The starting design is a 122-residue nanobody against an SMP-30/Gluconolactonase/LRE-like region domain-containing protein from Mycolicibacterium iranicum.

Target: MIVESPGAHFDAAAIYDGKLYANNQHDDNVSVFDLAAETELDPIVDDAFSFPHGVDVSPNGILAVTNYGTSTVVLRDLP

Starting design: DVQLVESGGGSVQAGGSLRLSCAASGRISSLDLVAWFRQAPGKEREFVVAILVRSGKTSYADSVKGRFTISVDNAKDTVYLQMNSLKPEDTAVYYCAAITEYDEYSLKYQYWGLGTQVTVSS

Computed backbone of the complex, before any changes:
């Protein structure tokens, strides 16, 4: 789901259910890390990501990613 | 360079409470993330909780959720772990750890305290 959201400001990272989600502007994805194991997990990839800047996760597990490349917010359900 | 010093450990009966402190030598707000880990003898180190220092967002291990609360005191450059309803299974050395800056390709806790012992008797 893609929502236009000019001026939206999220932190560069979010944590949810034992994981850290950090935007990766270089690869246009969201890096995912296990906070307990200090290990990288599979990144979250979406064709709509474009120069991602901010990430947030709702209490019910919805990832929001702001994209400077398109001035949009991409929403993804987390498993 | 940041040094972390844990304090507040001790012995309590089951059902009791303790508050641990993790004091940072520099400004706590310069850290991106602080976490508590614990390790009982003969067991692997276990994640307890993490907090994103600037936003206050937290993630707790299921085994402590509802009983433990992490908080940050920016004025004292200290992270607290309030531990309530303690159980013998919570007996461990508790360590705080910190990250000053995320790397989009790796997550490594860069600073660790020496630990504080918590003992919960039945």

All structures and outcomes here are computed predictions, not laboratory measurements. Numbering is sequential along each chain rather than by antibody convention.

The nanobody lies across the target's strands and neighbouring loops. Its framework residues F37 and F47 cover target A36, and R45 forms a salt bridge with target E38. In CDR2, its second binding loop, L52 and S59 meet target I15. CDR3 rests Y102 and L107 against target L20 and supplies several hydrogen bonds. Each step mutates the best design so far, and every mutation is in the binder.

Q: L33 grazes target I15, L20 and L35, Y105 hydrogen-bonds to target D27, and S106 brushes target F33. Where does L33K+Y105Q+S106M land relative to the starting design?

A: Far below it in the prediction, so the start stays. No reliable pose emerges, leaving no contacts to show which mutation is responsible.

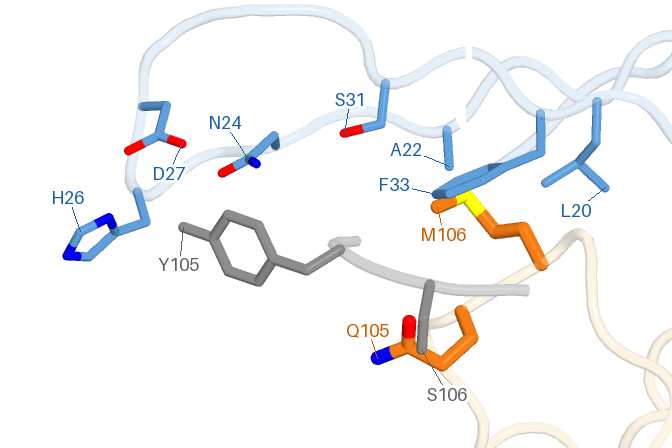
Y105Q and S106M are laid onto the earlier pose near target D27 and F33, with old side chains gray, new ones orange and target residues blue. The close-ups each come from a single predicted structure, whose polar contacts are dashed; a bond that most other predictions lack is treated as absent in the text.

Q: E104 rests against target N24, and its backbone hydrogen-bonds to target S31. Is E104P predicted to strengthen or weaken binding?

A: Neither; predicted binding stays about the same, and E104 remains. Proline keeps the backbone bond but loses the packing, suggesting that the glutamate side chain adds little.

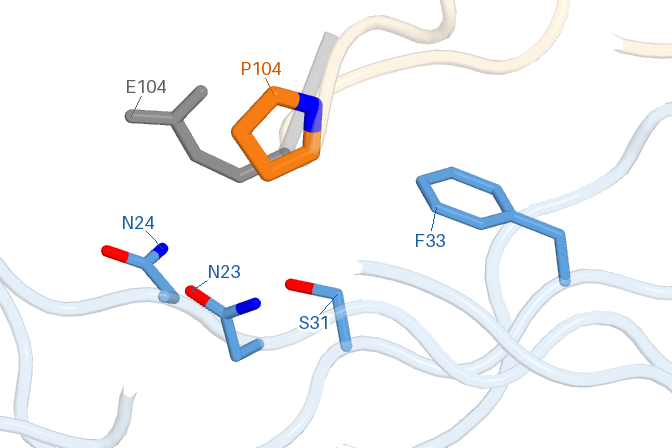
E104P is shown with target N24, S31 and F33.

Q: E104T replaces the same glutamate, beside target N24 and S31. Would dropping it mean missing a better predicted binder?

A: Yes, it is predicted to bind better and is carried forward. Threonine only grazes target N24, and the pose shifts. Binder L33 gains target L20 and L35, binder F37 moves from target A36 to E38, and binder S59 loses its contacts. The benefit may come from this reseating.

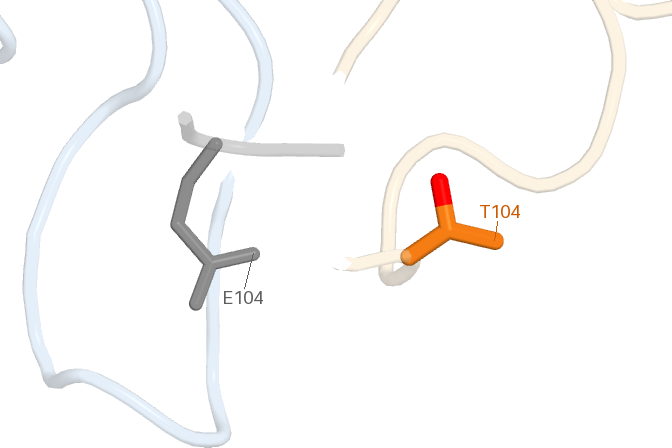
E104T is shown with the old binder laid onto the new pose.

Q: S106 now lightly touches target E40. Where does S106D land relative to the best design so far?

A: On par in the prediction, so it is set aside. Aspartate also just brushes target E40, perhaps too lightly for their like charges to matter.

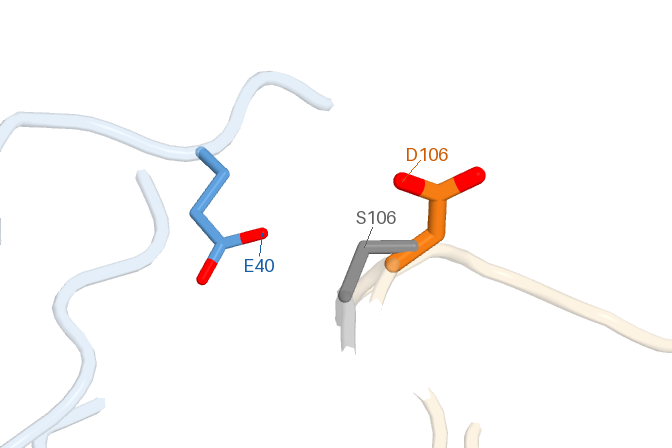
S106D is shown beside target E40.

Q: K57 forms a salt bridge with target D56, Y102 now lacks a steady contact, and T104 grazes target N24. Is K57G+Y102I+T104P predicted to strengthen or weaken binding?

A: It is predicted to strengthen it, and all three are carried forward. G57 gives up the bridge, I102 packs against target A13 and L20, and P104 meets target N24 and restores the backbone bond to target S31. Binder S59 regains target I15 and bonds to the backbone of target D17 and G18, while binder L33 and F37 lose their recent gains. Isoleucine plausibly suits its nonpolar patch, but no mutation earns separate credit.

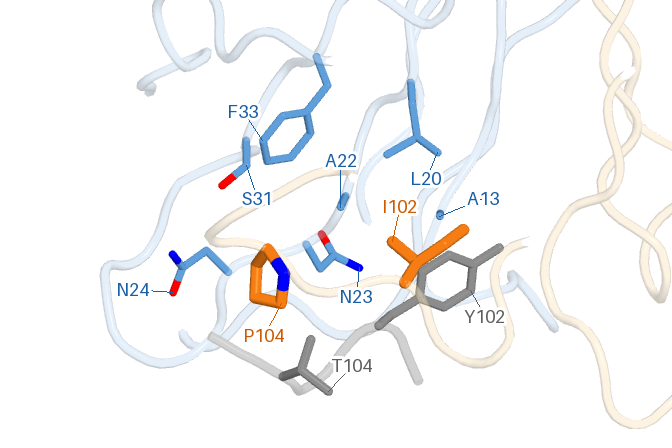
T104P and Y102I are shown near target A13, L20, N24 and S31, with the old binder laid onto the new pose.

Q: L107 nestles against target L20, F33 and E38. Would skipping L107F mean missing a better predicted binder?

A: No, predicted binding is about the same, and leucine stays. Phenylalanine keeps those partners and adds target L35, while binder S59 loses one hydrogen bond. The patch apparently accepts a larger hydrophobic group without rewarding it.

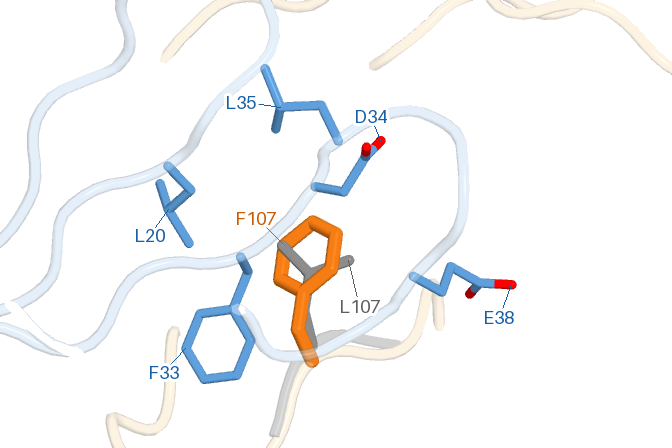
L107F is shown with target L20, F33, L35 and E38.

Q: L33 skims target I15, L20 and L35, P104 holds target N24 and S31, and L107 covers target L20, F33 and E38. Where does L33Y+P104Y+L107H land?

A: The prediction puts it far below the best design so far, and it is discarded. No dependable pose is available to explain why. Two bulky tyrosines may crowd the interface, and histidine may be too polar for leucine's patch.

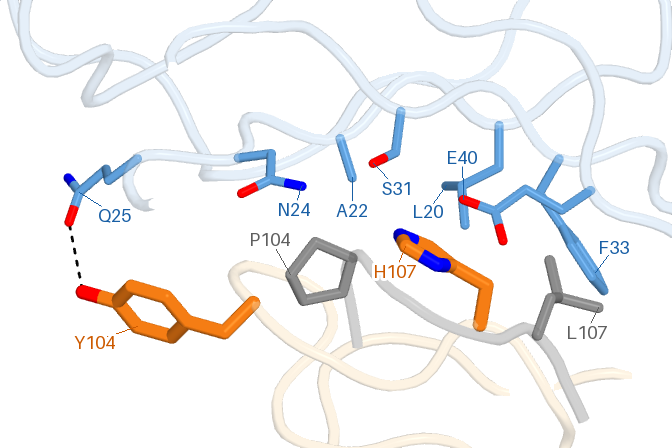
L107H and P104Y are shown near target L20, N24, S31 and F33.

Q: K108 makes only glancing contact with target E38. Is K108R predicted to strengthen or weaken binding?

A: Neither, so lysine stays. Arginine keeps the positive charge and the same faint contact, which probably explains the similar prediction.

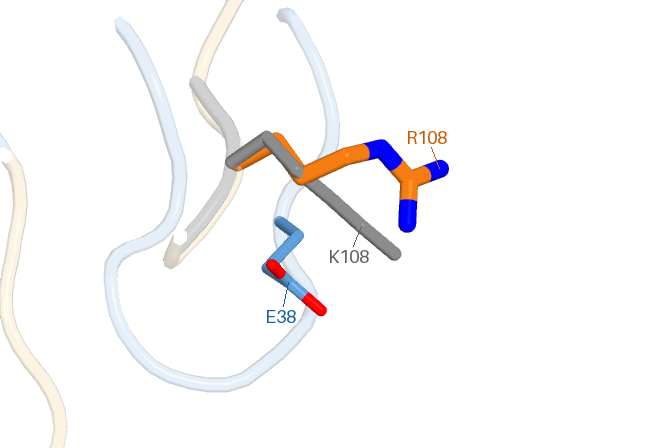
K108R is shown beside target E38.

Q: S59 bonds to the backbone of target D17 and G18, I102 covers target A13 and L20, and Y109 bonds to target L35 and E38. Would dropping S59G+I102Q+Y109F mean missing a better predicted binder?

A: No, drop it; predicted binding falls sharply. G59 loses both bonds, Q102 finds no steady partner, and F109 keeps target E38 but loses the bond to the backbone of target L35. The pose shifts, detaching binder P104 while binder R54 gains a salt bridge to target D11. Removing two hydroxyls and a hydrophobic contact together probably costs too much.

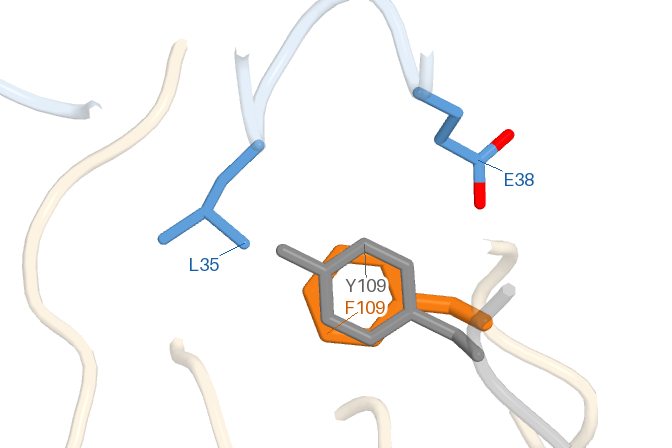
Y109F is shown with target L35 and E38.

Q: S55, T58 and K108 just brush target D11, I15 and E38, respectively. Where does S55K+T58Y+K108Y land relative to the best design so far?

A: Below it in the prediction, so it is left behind. K55 packs against target D11, bonds to the backbone of target A13 and V55, and forms a salt bridge with target D56. Both tyrosines remain peripheral, and binder S59 slips off target I15. These mostly richer contacts do not explain the decline.

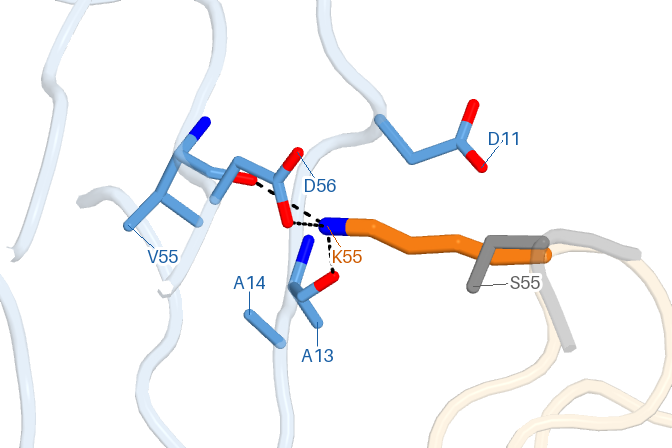
S55K is shown with target D11, A13, V55 and D56.

Q: L33 grazes target I15, L20 and L35, G57 skims target I15, and S106 brushes target F33. Is L33T+G57T+S106N predicted to strengthen or weaken binding?

A: It is predicted to weaken it and is not kept. The new side chains hardly touch the target. Although the framework gains contacts, binder S59 loses target I15 and D17, and binder I102 loses target L20, so the harm may be indirect.

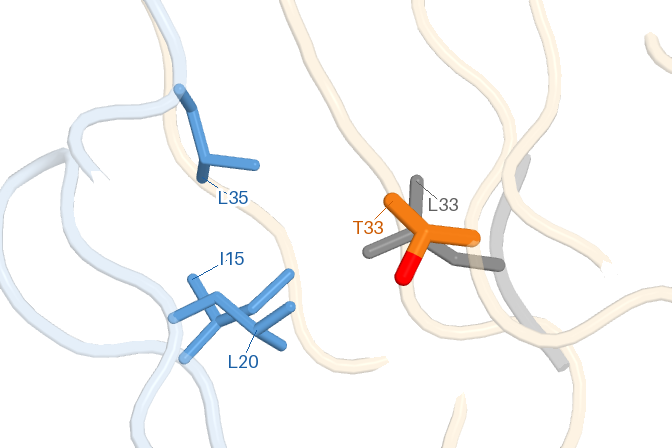
L33T is shown with target I15, L20 and L35.

Q: S55 grazes target D11, S59 bonds to target D17 and G18, and Y109 bonds to target L35 and E38. Would passing over S55Y+S59Y+Y109F mean missing a better predicted binder?

A: No, leave it out; predicted binding declines. Y55 leans on target D11, and Y59 lies against target D17, G18 and L35 without hydrogen bonds. F109 has no steady contact, and binder I102 loses target A13. Added aromatic packing seemingly cannot replace what is lost.

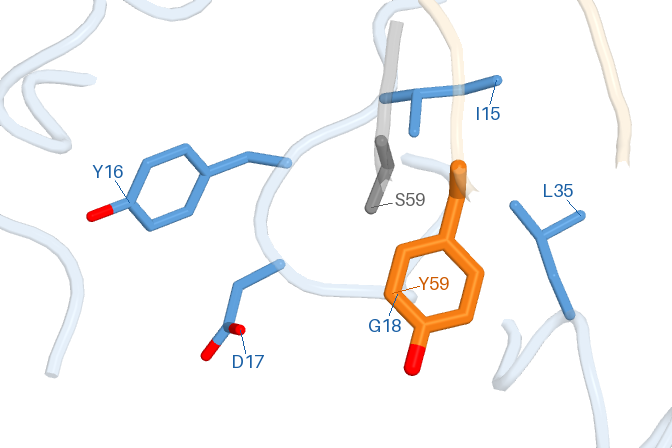
S59Y is shown with target I15, D17, G18 and L35.

Q: L107 sits against target L20, F33 and E38. Where does L107I land relative to the best design so far?

A: About level in the prediction, so leucine remains. Isoleucine keeps target F33 and trades the others for packing and a backbone bond with target E40. Hydrophobic cover of target F33, shared by leucine, isoleucine and phenylalanine, may be what matters.

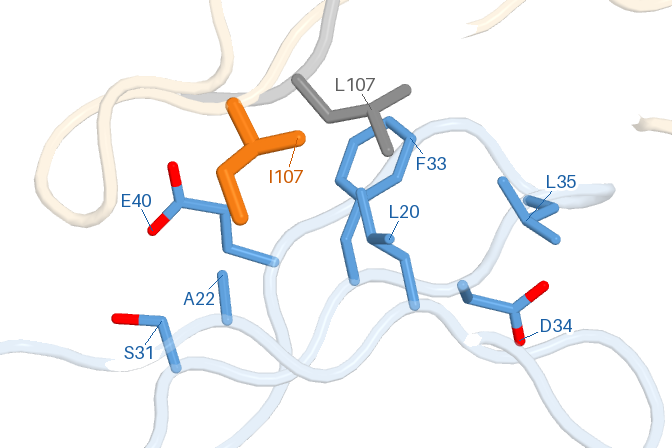
L107I is shown with target L20, F33 and E40.

Q: T100 has no lasting contact with the target. Is T100L predicted to strengthen or weaken binding?

A: Neither; predicted binding hardly moves, and threonine stays. Leucine finds no steady partner either, so its extra nonpolar surface probably goes unused.

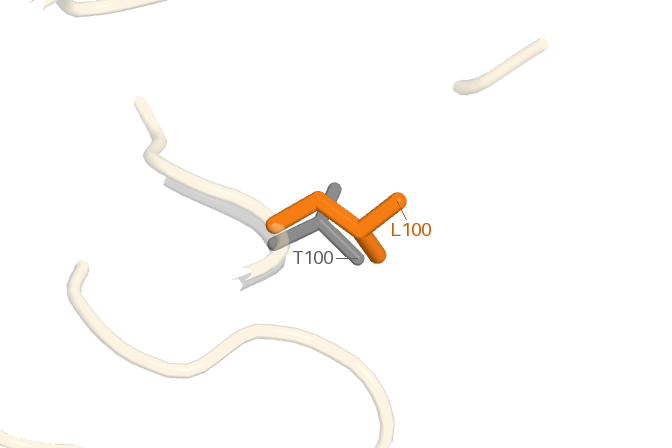
T100L is shown with no target residue close enough to draw.

Q: Y105 hydrogen-bonds to target N24 and D27. Would dropping Y105G mean missing a better predicted binder?

A: No, drop it; predicted binding weakens. Glycine makes no steady contact, and binder L107 loses target E38. This lone mutation shows that the tyrosine contributes, probably by reaching those polar partners and perhaps by steadying the loop.

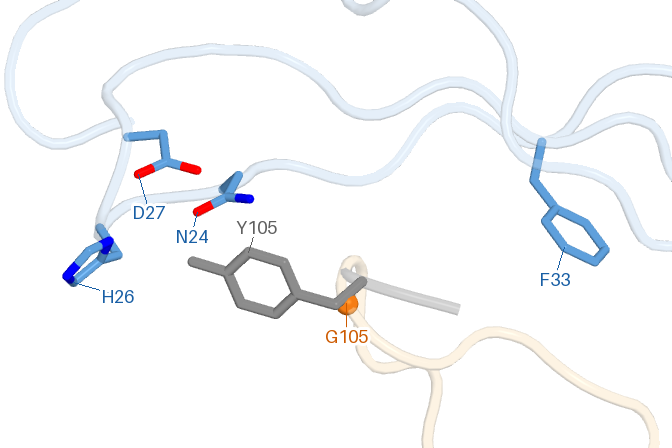
Y105G is shown with target N24, H26, D27 and F33.

Q: L52 packs against target A14 and I15. Where does L52A land relative to the best design so far?

A: On par in the prediction, and it is not adopted. Alanine keeps only target I15. Binder S59 loses its contacts, while binder L33 gains target L20 and binder F37 gains target E38, which may compensate.

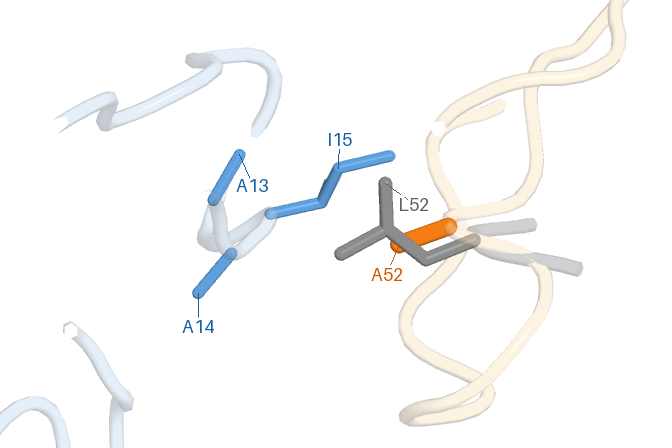
L52A is shown with target A13, A14 and I15.

The best design overall comes from step 5 and carries K57G+Y102I+E104P relative to the start. It is predicted to be far better than the starting design, with moderate confidence in its modelled interface.

Final design: DVQLVESGGGSVQAGGSLRLSCAASGRISSLDLVAWFRQAPGKEREFVVAILVRSGGTSYADSVKGRFTISVDNAKDTVYLQMNSLKPEDTAVYYCAAITEIDPYSLKYQYWGLGTQVTVSS

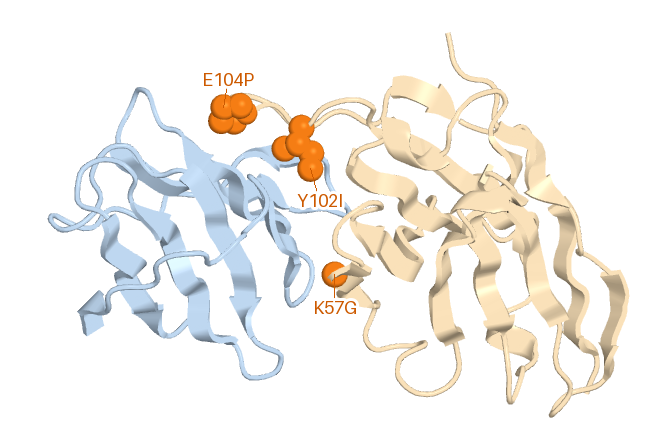
The final complex is shown with the target pale blue, the binder pale orange and side chains that differ from the start as orange spheres.

The predictions favor a binder whose CDR3 combines hydrophobic packing with hydrogen bonds. That means nonpolar I102 against target A13 and L20, and leucine, isoleucine or phenylalanine at 107 over target F33. Binder Y105, reaching target N24 and D27, has direct support from a single mutation. Position 104 needs no charge: threonine helps alone, while proline keeps a backbone bond to target S31 but is neutral alone.

Around this core, the predictions favor hydroxyl-bearing S59 and Y109 on the binder for bonding to the target backbone, though both are changed only in combinations and the S59 bonds can be lost without penalty. Binder F47 covers target L35 and A36, and position 52 accepts leucine or alanine against target I15.

They disfavor stripping the side chain from binder Y105, and combinations that replace binder L33, make 102 or 107 polar, or replace S59 and Y109 together. Extra bulk or another salt bridge does not by itself promise better predicted binding.